Client: The target is a DUF4911 domain-containing protein from a Bacillota bacterium, with this sequence: MSKDSNKTLYRGEAEILLSVEMSYVAPLKAFLEAEEGLFFMRVNETDKHVRLLIPREEETRARRFLRDLQKIIPFKIVSVNKSIPLN

The starting antibody Fv is: VH: EVQLLESGGGLVQPGGSLRLSCAASGFSLDWFDMAWVRQAPGKGLEWVSRISDLDGTTHYADSVKGRFTISRDNSKNTLYLQMNSLRAEDTAVYYCAGKGEIPDLSSGGKPSLYLVHWGQGTLVTVSS VL: DIQMTQSPSSLSASVGDRVTITCRASQSIGSALAWYQQKPGKAPKLLIYKASTLDTGVPSRFSGSGSGTEFSLTISGLQPDDFATYYCQQAYSTPGTFGQGTKVEIK

Modelled complex:
Amino acid sequence: MSKDSNKTLYRGEAEILLSVEMSYVAPLKAFLEAEEGLFFMRVNETDKHVRLLIPREEETRARRFLRDLQKIIPFKIVSVNKSIPLN
Amino acid sequence: EVQLLESGGGLVQPGGSLRLSCAASGFSLDWFDMAWVRQAPGKGLEWVSRISDLDGTTHYADSVKGRFTISRDNSKNTLYLQMNSLRAEDTAVYYCAGKGEIPDLSSGGKPSLYLVHWGQGTLVTVSS
Amino acid sequence: DIQMTQSPSSLSASVGDRVTITCRASQSIGSALAWYQQKPGKAPKLLIYKASTLDTGVPSRFSGSGSGTEFSLTISGLQPDDFATYYCQQAYSTPGTFGQGTKVEIK
């Protein structure tokens, strides 16, 4: 995110990196998309990572959802980064 | 990279108090269950206390219950262990540890007790 | 609490040897068993979880097996870096109790 490429006014976001086996990407994606408006998702098929962006104000809801989903879909939360600069 | 760094250890007399700190970097520790594990000199590992990432529920080993308090400060990304009424048998290296996000479908999604992230430890010596 | 008993408490071995460490639980823990490696003056490091799954970056000469009450850690082709103390831990229920440790020493 550079100054010249971003005109948006700024809100804190959290970036969550997930690791998941390829056979579970489709069901994982389906569950995440069913929570409309919560997760902005990108999948990297070569390294088996799923990158999520969430609004900071939804952090508690997102964390609870992901922990509950882990009970049925085997994915790992690799990192959570909350220091998103102005966008 | 994930790093956990303990501090606050030292020499203390029996009956005294100490507060241990564990500063986390490379991840937001409030997203992970955290624990304290100790190791007396020349002895094995003994879990001490745990705090849940979701609701802040705490658990303690019977040997420290009522004397030790685990807590976290999310604004400082730091875990604490308040140790009161210290005894000679509390002498140990104290490790801060993070529970891994390792799924276990065979257990119906029960919380994992595996300790994936470890600090280097801080020595507490309780001696007259 | 679930008691974890390791055997042997220590062993001496040479580089290239195959060594096996066992761990017994006082009740069935399914496959909820972890192995940790600890070198003198260092923190423990997770090697194996779910009895047989290697953690990221752990060399393939390490392997784990077992379920229920009996588990083993095997090192095939022991290397100088493997001389350490090894702990098992039940990850089934709180508290996650540890075995007493097995020290692997150079012969």

Consultant: All structures and binding changes discussed here are computational predictions, not experimental observations.

Client: Numbering each chain sequentially, what do heavy-chain S28D and F32H in CDR-H1, with L105R in CDR-H3, do?

Consultant: Predicted affinity falls. Neither the starting design nor this variant settles into a reliable position on the target, so contacts cannot explain the difference. The start remains the running best.

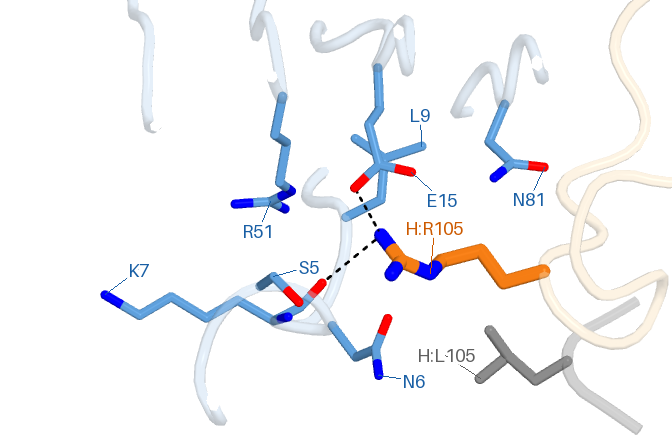
Heavy-chain L105R near target K7, L9 and E15, with the old binder overlaid on the new pose, the old side chain gray, the new one orange and target residues blue. In every panel, a dashed line is a polar contact in that particular model; the text counts only contacts that most of the models share.

Client: What about heavy-chain W31D, L54N in CDR-H2, and L105E?

Consultant: This variant is predicted to bind more weakly. Each substitution trades a hydrophobic side chain for a polar or charged one, which may leave less surface to bury, but the placement is too uncertain to tell. None is kept.

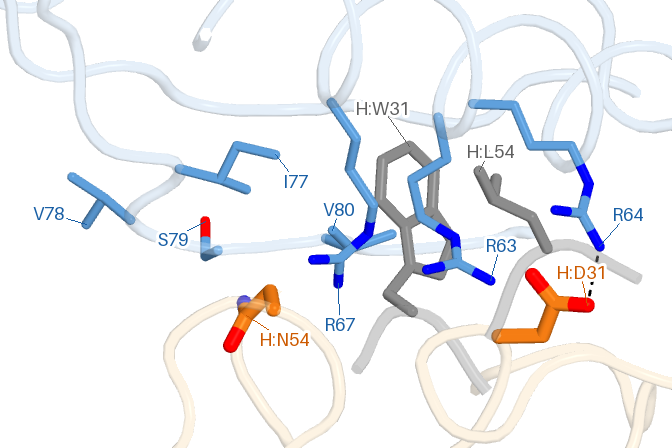
Heavy-chain W31D and L54N with target R63, R64, R67 and I77 to V80.

Client: And heavy-chain D30W with L105M?

Consultant: The pair is predicted to be harmful. CDR-H1 exchanges a negative charge for a large ring, while position 105 stays hydrophobic. With no dependable pose to interpret, the cause is unclear, and the start stands.

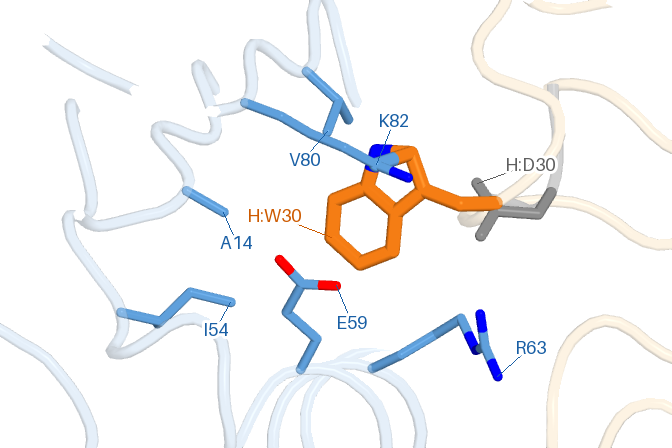
Heavy-chain D30W with target E59, R63, V80 and K82.

Client: How do heavy-chain W31F, D53E in CDR-H2, and L105W fare?

Consultant: Predicted affinity decreases. These substitutions alter size while broadly preserving chemical character, and the way the antibody docks is still unresolved. They are dropped.

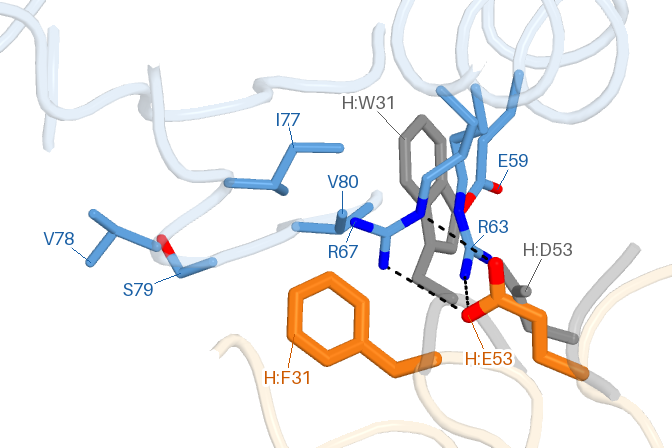
Heavy-chain W31F and D53E with target E59, R63, R67 and I77 to V80.

Client: What happens with heavy-chain S28A and I102E?

Consultant: Predicted affinity rises, and a credible pose emerges. Heavy-chain A28 rests against target V80 and K82, and its backbone hydrogen-bonds to that of V80. A small nonpolar side chain plausibly suits this close approach to a target strand. Heavy-chain E102, in CDR-H3, makes no lasting contact. The substitutions arrive together, so neither earns sole credit, and both enter the running best.

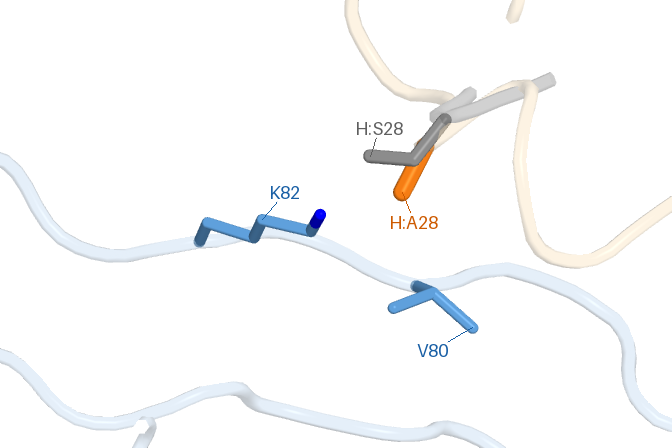
Heavy-chain S28A with target V80 and K82.

Client: From there, what do heavy-chain E101L and L105F do?

Consultant: The design is predicted to bind more weakly. Heavy-chain E101 forms a salt bridge with target R67, hydrogen-bonds to Q70 and touches K76. Leucine gives up the salt bridge, lying against target R67 and I77 while its backbone hydrogen-bonds to Q70 and the I77 backbone.

Heavy-chain F105 retains the leucine's contacts with target K71 and P74 but loses I72, and heavy-chain E102 now touches target K76. Either the lost charge pair or the altered packing could be responsible. The running best is unchanged.

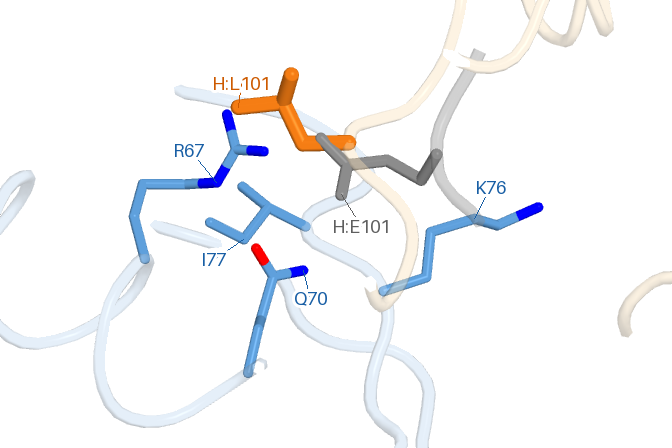
Heavy-chain E101L with target R67, Q70, K76 and I77.

Client: Suppose heavy-chain E101L is paired with V116L, also in CDR-H3?

Consultant: Predicted affinity increases. Heavy-chain L101 makes the same trade as before, so losing that salt bridge is evidently tolerable. Heavy-chain L116 reaches target V78, where the shorter valine has no stable contact. Heavy-chain F27 gains contact with target S79, and F32 with V78 and S79.

Fuller hydrophobic coverage of this strand may outweigh the losses: heavy-chain W31's backbone hydrogen bond to target R67, and heavy-chain L105's packing against target K71 and I72. Both substitutions carry forward.

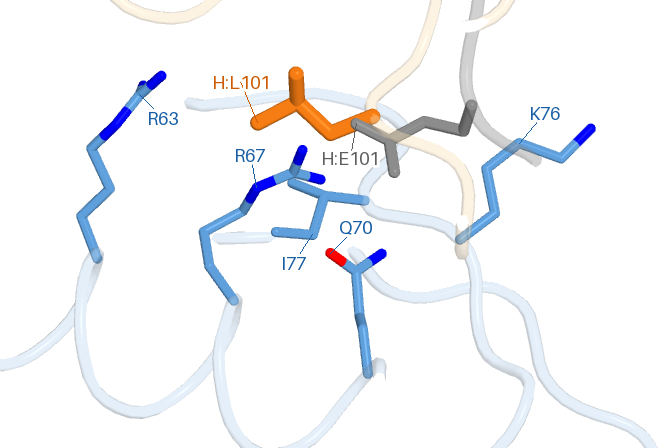
Heavy-chain E101L with target R63, R67, Q70, K76 and I77.

Client: What about heavy-chain E102V with L105F?

Consultant: Predicted affinity falls sharply, and the pose becomes unreliable. In the running best, heavy-chain E102 lies against target K76 and forms a salt bridge with it, while heavy-chain L105 only grazes target Q70, K71 and P74. Valine cannot supply that charge pair, which may matter in this setting, but the two effects cannot be separated. Neither substitution is kept.

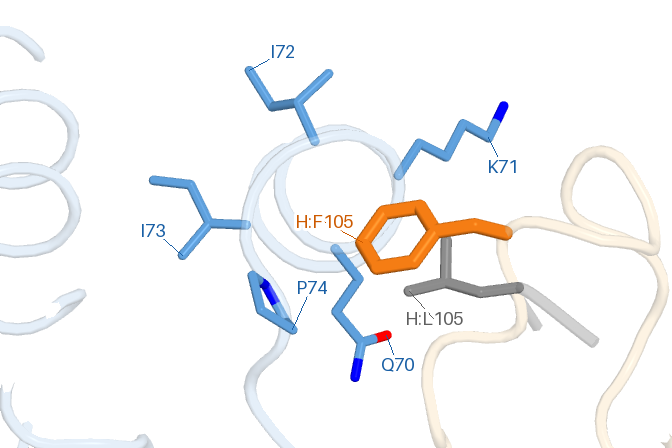
Heavy-chain L105F with target Q70 to P74.

Client: And heavy-chain F32L with P103I?

Consultant: Together they are predicted to be harmful. Heavy-chain F32 covers target I77 through V80, and heavy-chain P103 sits against target P74 and F75. Neither replacement holds a contact. Heavy-chain F27 gains packing against target V80 but loses its backbone hydrogen bond there. Also gone are heavy-chain L101's backbone bond to target I77 and heavy-chain D53's salt bridge to target R63.

The broad aromatic ring and rigid proline may help seat their loops, and both stay.

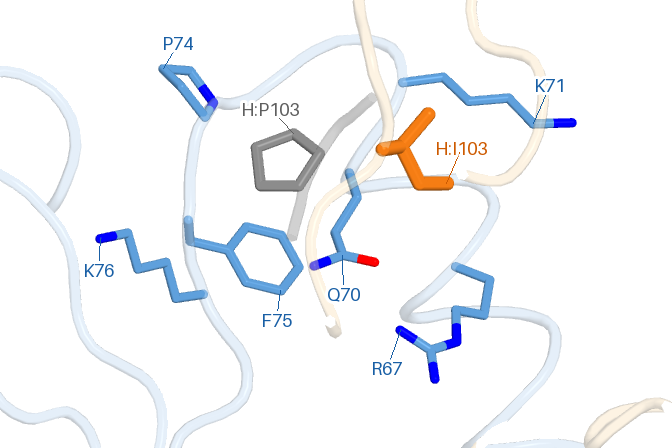
Heavy-chain P103I with target Q70, K71, P74 and F75.

Client: What comes of heavy-chain D53E and L105F, plus light-chain D55E in CDR-L2?

Consultant: This combination is predicted to bind more tightly. The longer acids preserve the existing salt bridges, heavy-chain E53 with target R63 and light-chain E55 with target K76. Heavy-chain F105 packs against target K71, which leucine only brushes, and heavy-chain D104 gains a salt bridge with target R67.

Extra reach may suit these flexible basic side chains, though no substitution is isolated. L105F also appears in two unfavorable steps, so its value may depend on its partners. All three join the running best.

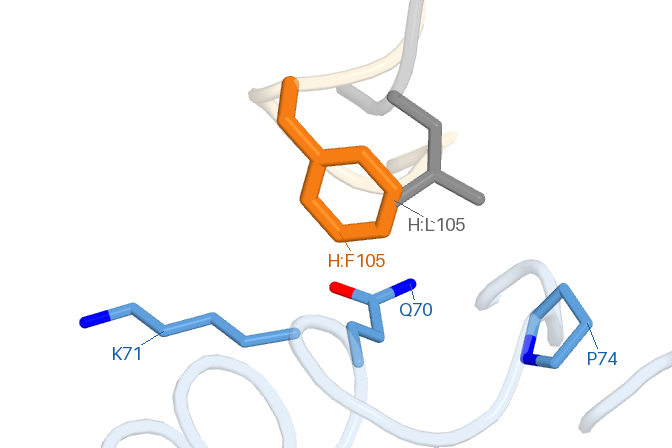
Heavy-chain L105F with target Q70, K71 and P74.

Client: How about heavy-chain K99E, E102V and S107D, all in CDR-H3?

Consultant: Predicted affinity decreases. Heavy-chain positions 99 and 107 have no persistent target contact before or after. Heavy-chain V102 still touches target K76 but lacks the backbone hydrogen bond to R67 seen with glutamate. That loss or a change in loop shape might contribute, but the contacts explain little. The set is dropped.

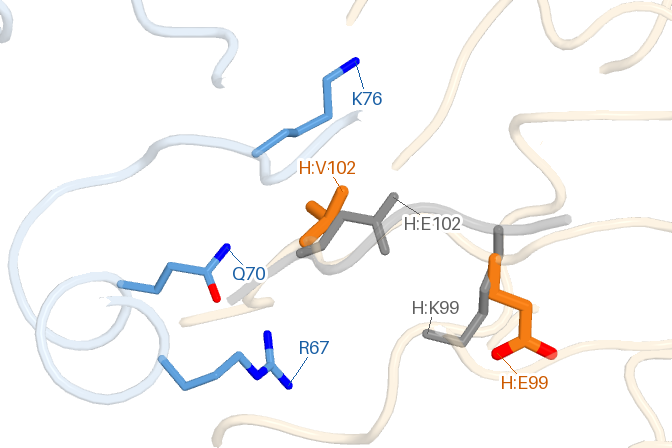
Heavy-chain E102V and K99E with target R67, Q70 and K76.

Client: What do heavy-chain G100I, light-chain G30L in CDR-L1 and light-chain T94N in CDR-L3 do?

Consultant: The variant is predicted to bind much more weakly. Heavy-chain G100 scarcely meets target I77, whereas isoleucine packs against K76. Neither light-chain position engages the target in either form. Target R67 gains a salt bridge with heavy-chain E53 but loses its bonds to heavy-chain E102 and D104, and heavy-chain F27 leaves target S79.

Replacing two glycines could restrict the loops, although the contacts do not single out a cause. Nothing carries forward.

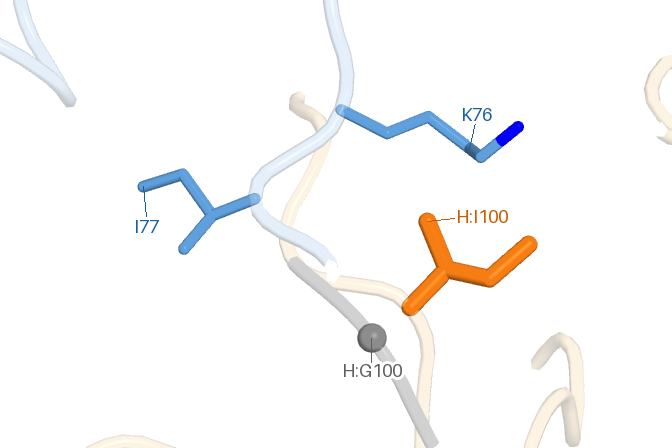
Heavy-chain G100I with target K76 and I77.

Client: And heavy-chain K99E, G100I and E102V together?

Consultant: Predicted affinity rises. Heavy-chain I100 now packs against both target K76 and V78, heavy-chain V102 stays on K76, and heavy-chain E99 remains out of steady contact. Salt bridges form from heavy-chain D30 to target R63 and from heavy-chain E53 to target R67, and heavy-chain W31 regains its backbone hydrogen bond to R67. Heavy-chain L101 loses its packing on target R67 and its backbone bonds to Q70 and I77.

The earlier step with K99E and E102V has S107D instead of G100I. The difference may therefore come from isoleucine covering V78 and the aliphatic stem of K76, from omitting S107D, or both. This becomes the running best.

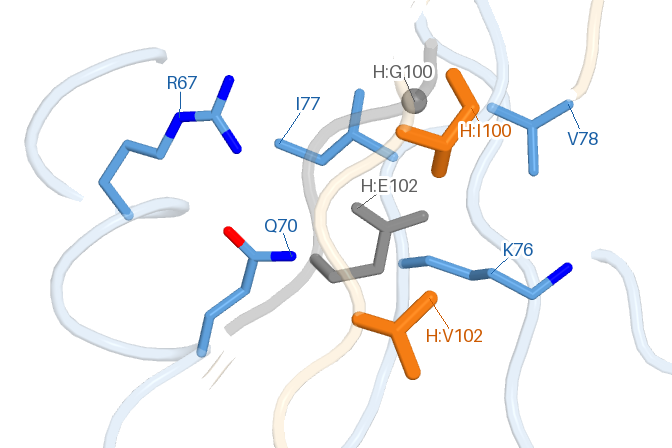
Heavy-chain E102V and G100I with target R67, Q70, K76, I77 and V78.

Client: What about heavy-chain L101F with Y49W in the light-chain framework?

Consultant: Predicted affinity falls steeply. Heavy-chain L101 only skims target R67, Q70 and K76, while phenylalanine rests on Q70. Light-chain W49 touches target K76 as tyrosine does, but heavy-chain I100 loses target V78. The larger rings may crowd this region and displace the isoleucine. Neither is retained.

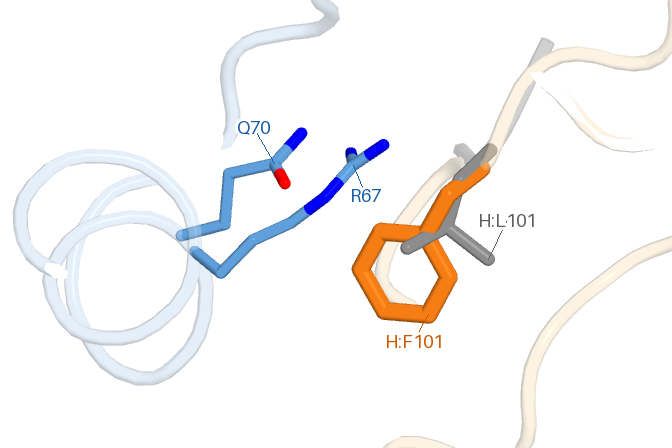
Heavy-chain L101F with target R67 and Q70.

Client: And heavy-chain L54E and P103I, with light-chain G96S in CDR-L3?

Consultant: Predicted affinity is essentially unchanged. Heavy-chain position 54 and light-chain position 96 have no consistent target contact either way. Heavy-chain I103 exchanges proline's contact with target P74 for Q70 and K71, perhaps an even trade, so proline does not appear essential here. The running best stays.

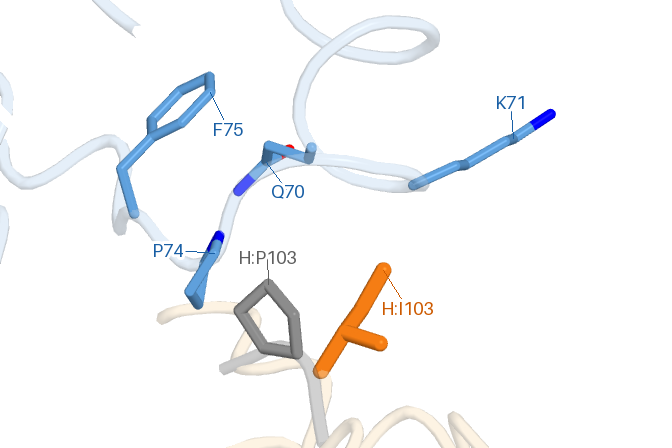
Heavy-chain P103I with target Q70, K71, P74 and F75.

Client: Which design is best overall?

Consultant: The one from the step combining heavy-chain K99E, G100I and E102V. It is predicted to bind far more tightly than the start, with a confidently modelled interface. It also carries heavy-chain S28A, D53E, E101L, L105F and V116L, and light-chain D55E.

Its sequence is: VH: EVQLLESGGGLVQPGGSLRLSCAASGFALDWFDMAWVRQAPGKGLEWVSRISELDGTTHYADSVKGRFTISRDNSKNTLYLQMNSLRAEDTAVYYCAGEILVPDFSSGGKPSLYLLHWGQGTLVTVSS VL: DIQMTQSPSSLSASVGDRVTITCRASQSIGSALAWYQQKPGKAPKLLIYKASTLETGVPSRFSGSGSGTEFSLTISGLQPDDFATYYCQQAYSTPGTFGQGTKVEIK

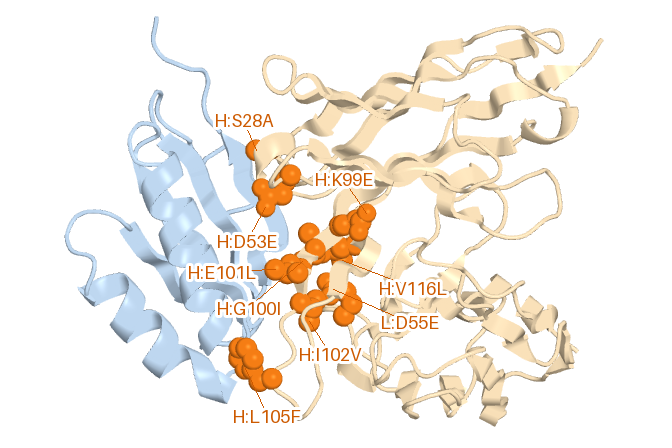
The final complex, target pale blue and binder pale orange, with side chains that differ from the start as orange spheres.

Client: What does this target want from a binder?

Consultant: The predictions favor hydrophobic coverage of the target strand from K76 to K82. Heavy-chain F27, F32 and I100 supply it, with small A28 close enough to pair backbones with target V80. Heavy-chain W31 spans strand and helix, touching target I16, L66, I77 and V80 and hydrogen-bonding to E59. Heavy-chain P103 meets target P74, F105 covers K71 through P74, and H117 hydrogen-bonds to the V78 backbone.

Around that core, they favor acids facing basic residues: heavy-chain D30 for target R63 and K82, despite nearby E59, heavy-chain E53 for target R67, and light-chain E55 for target K76. That lysine also takes packing from heavy-chain I100 and V102 and light-chain Y49.

They disfavor combinations that shrink heavy-chain F32 or enlarge heavy-chain L101 and light-chain Y49 together. Substitutions at heavy-chain 100, 101, 102 and 105 appear in both gains and losses of predicted affinity, so each is best judged alongside its partners.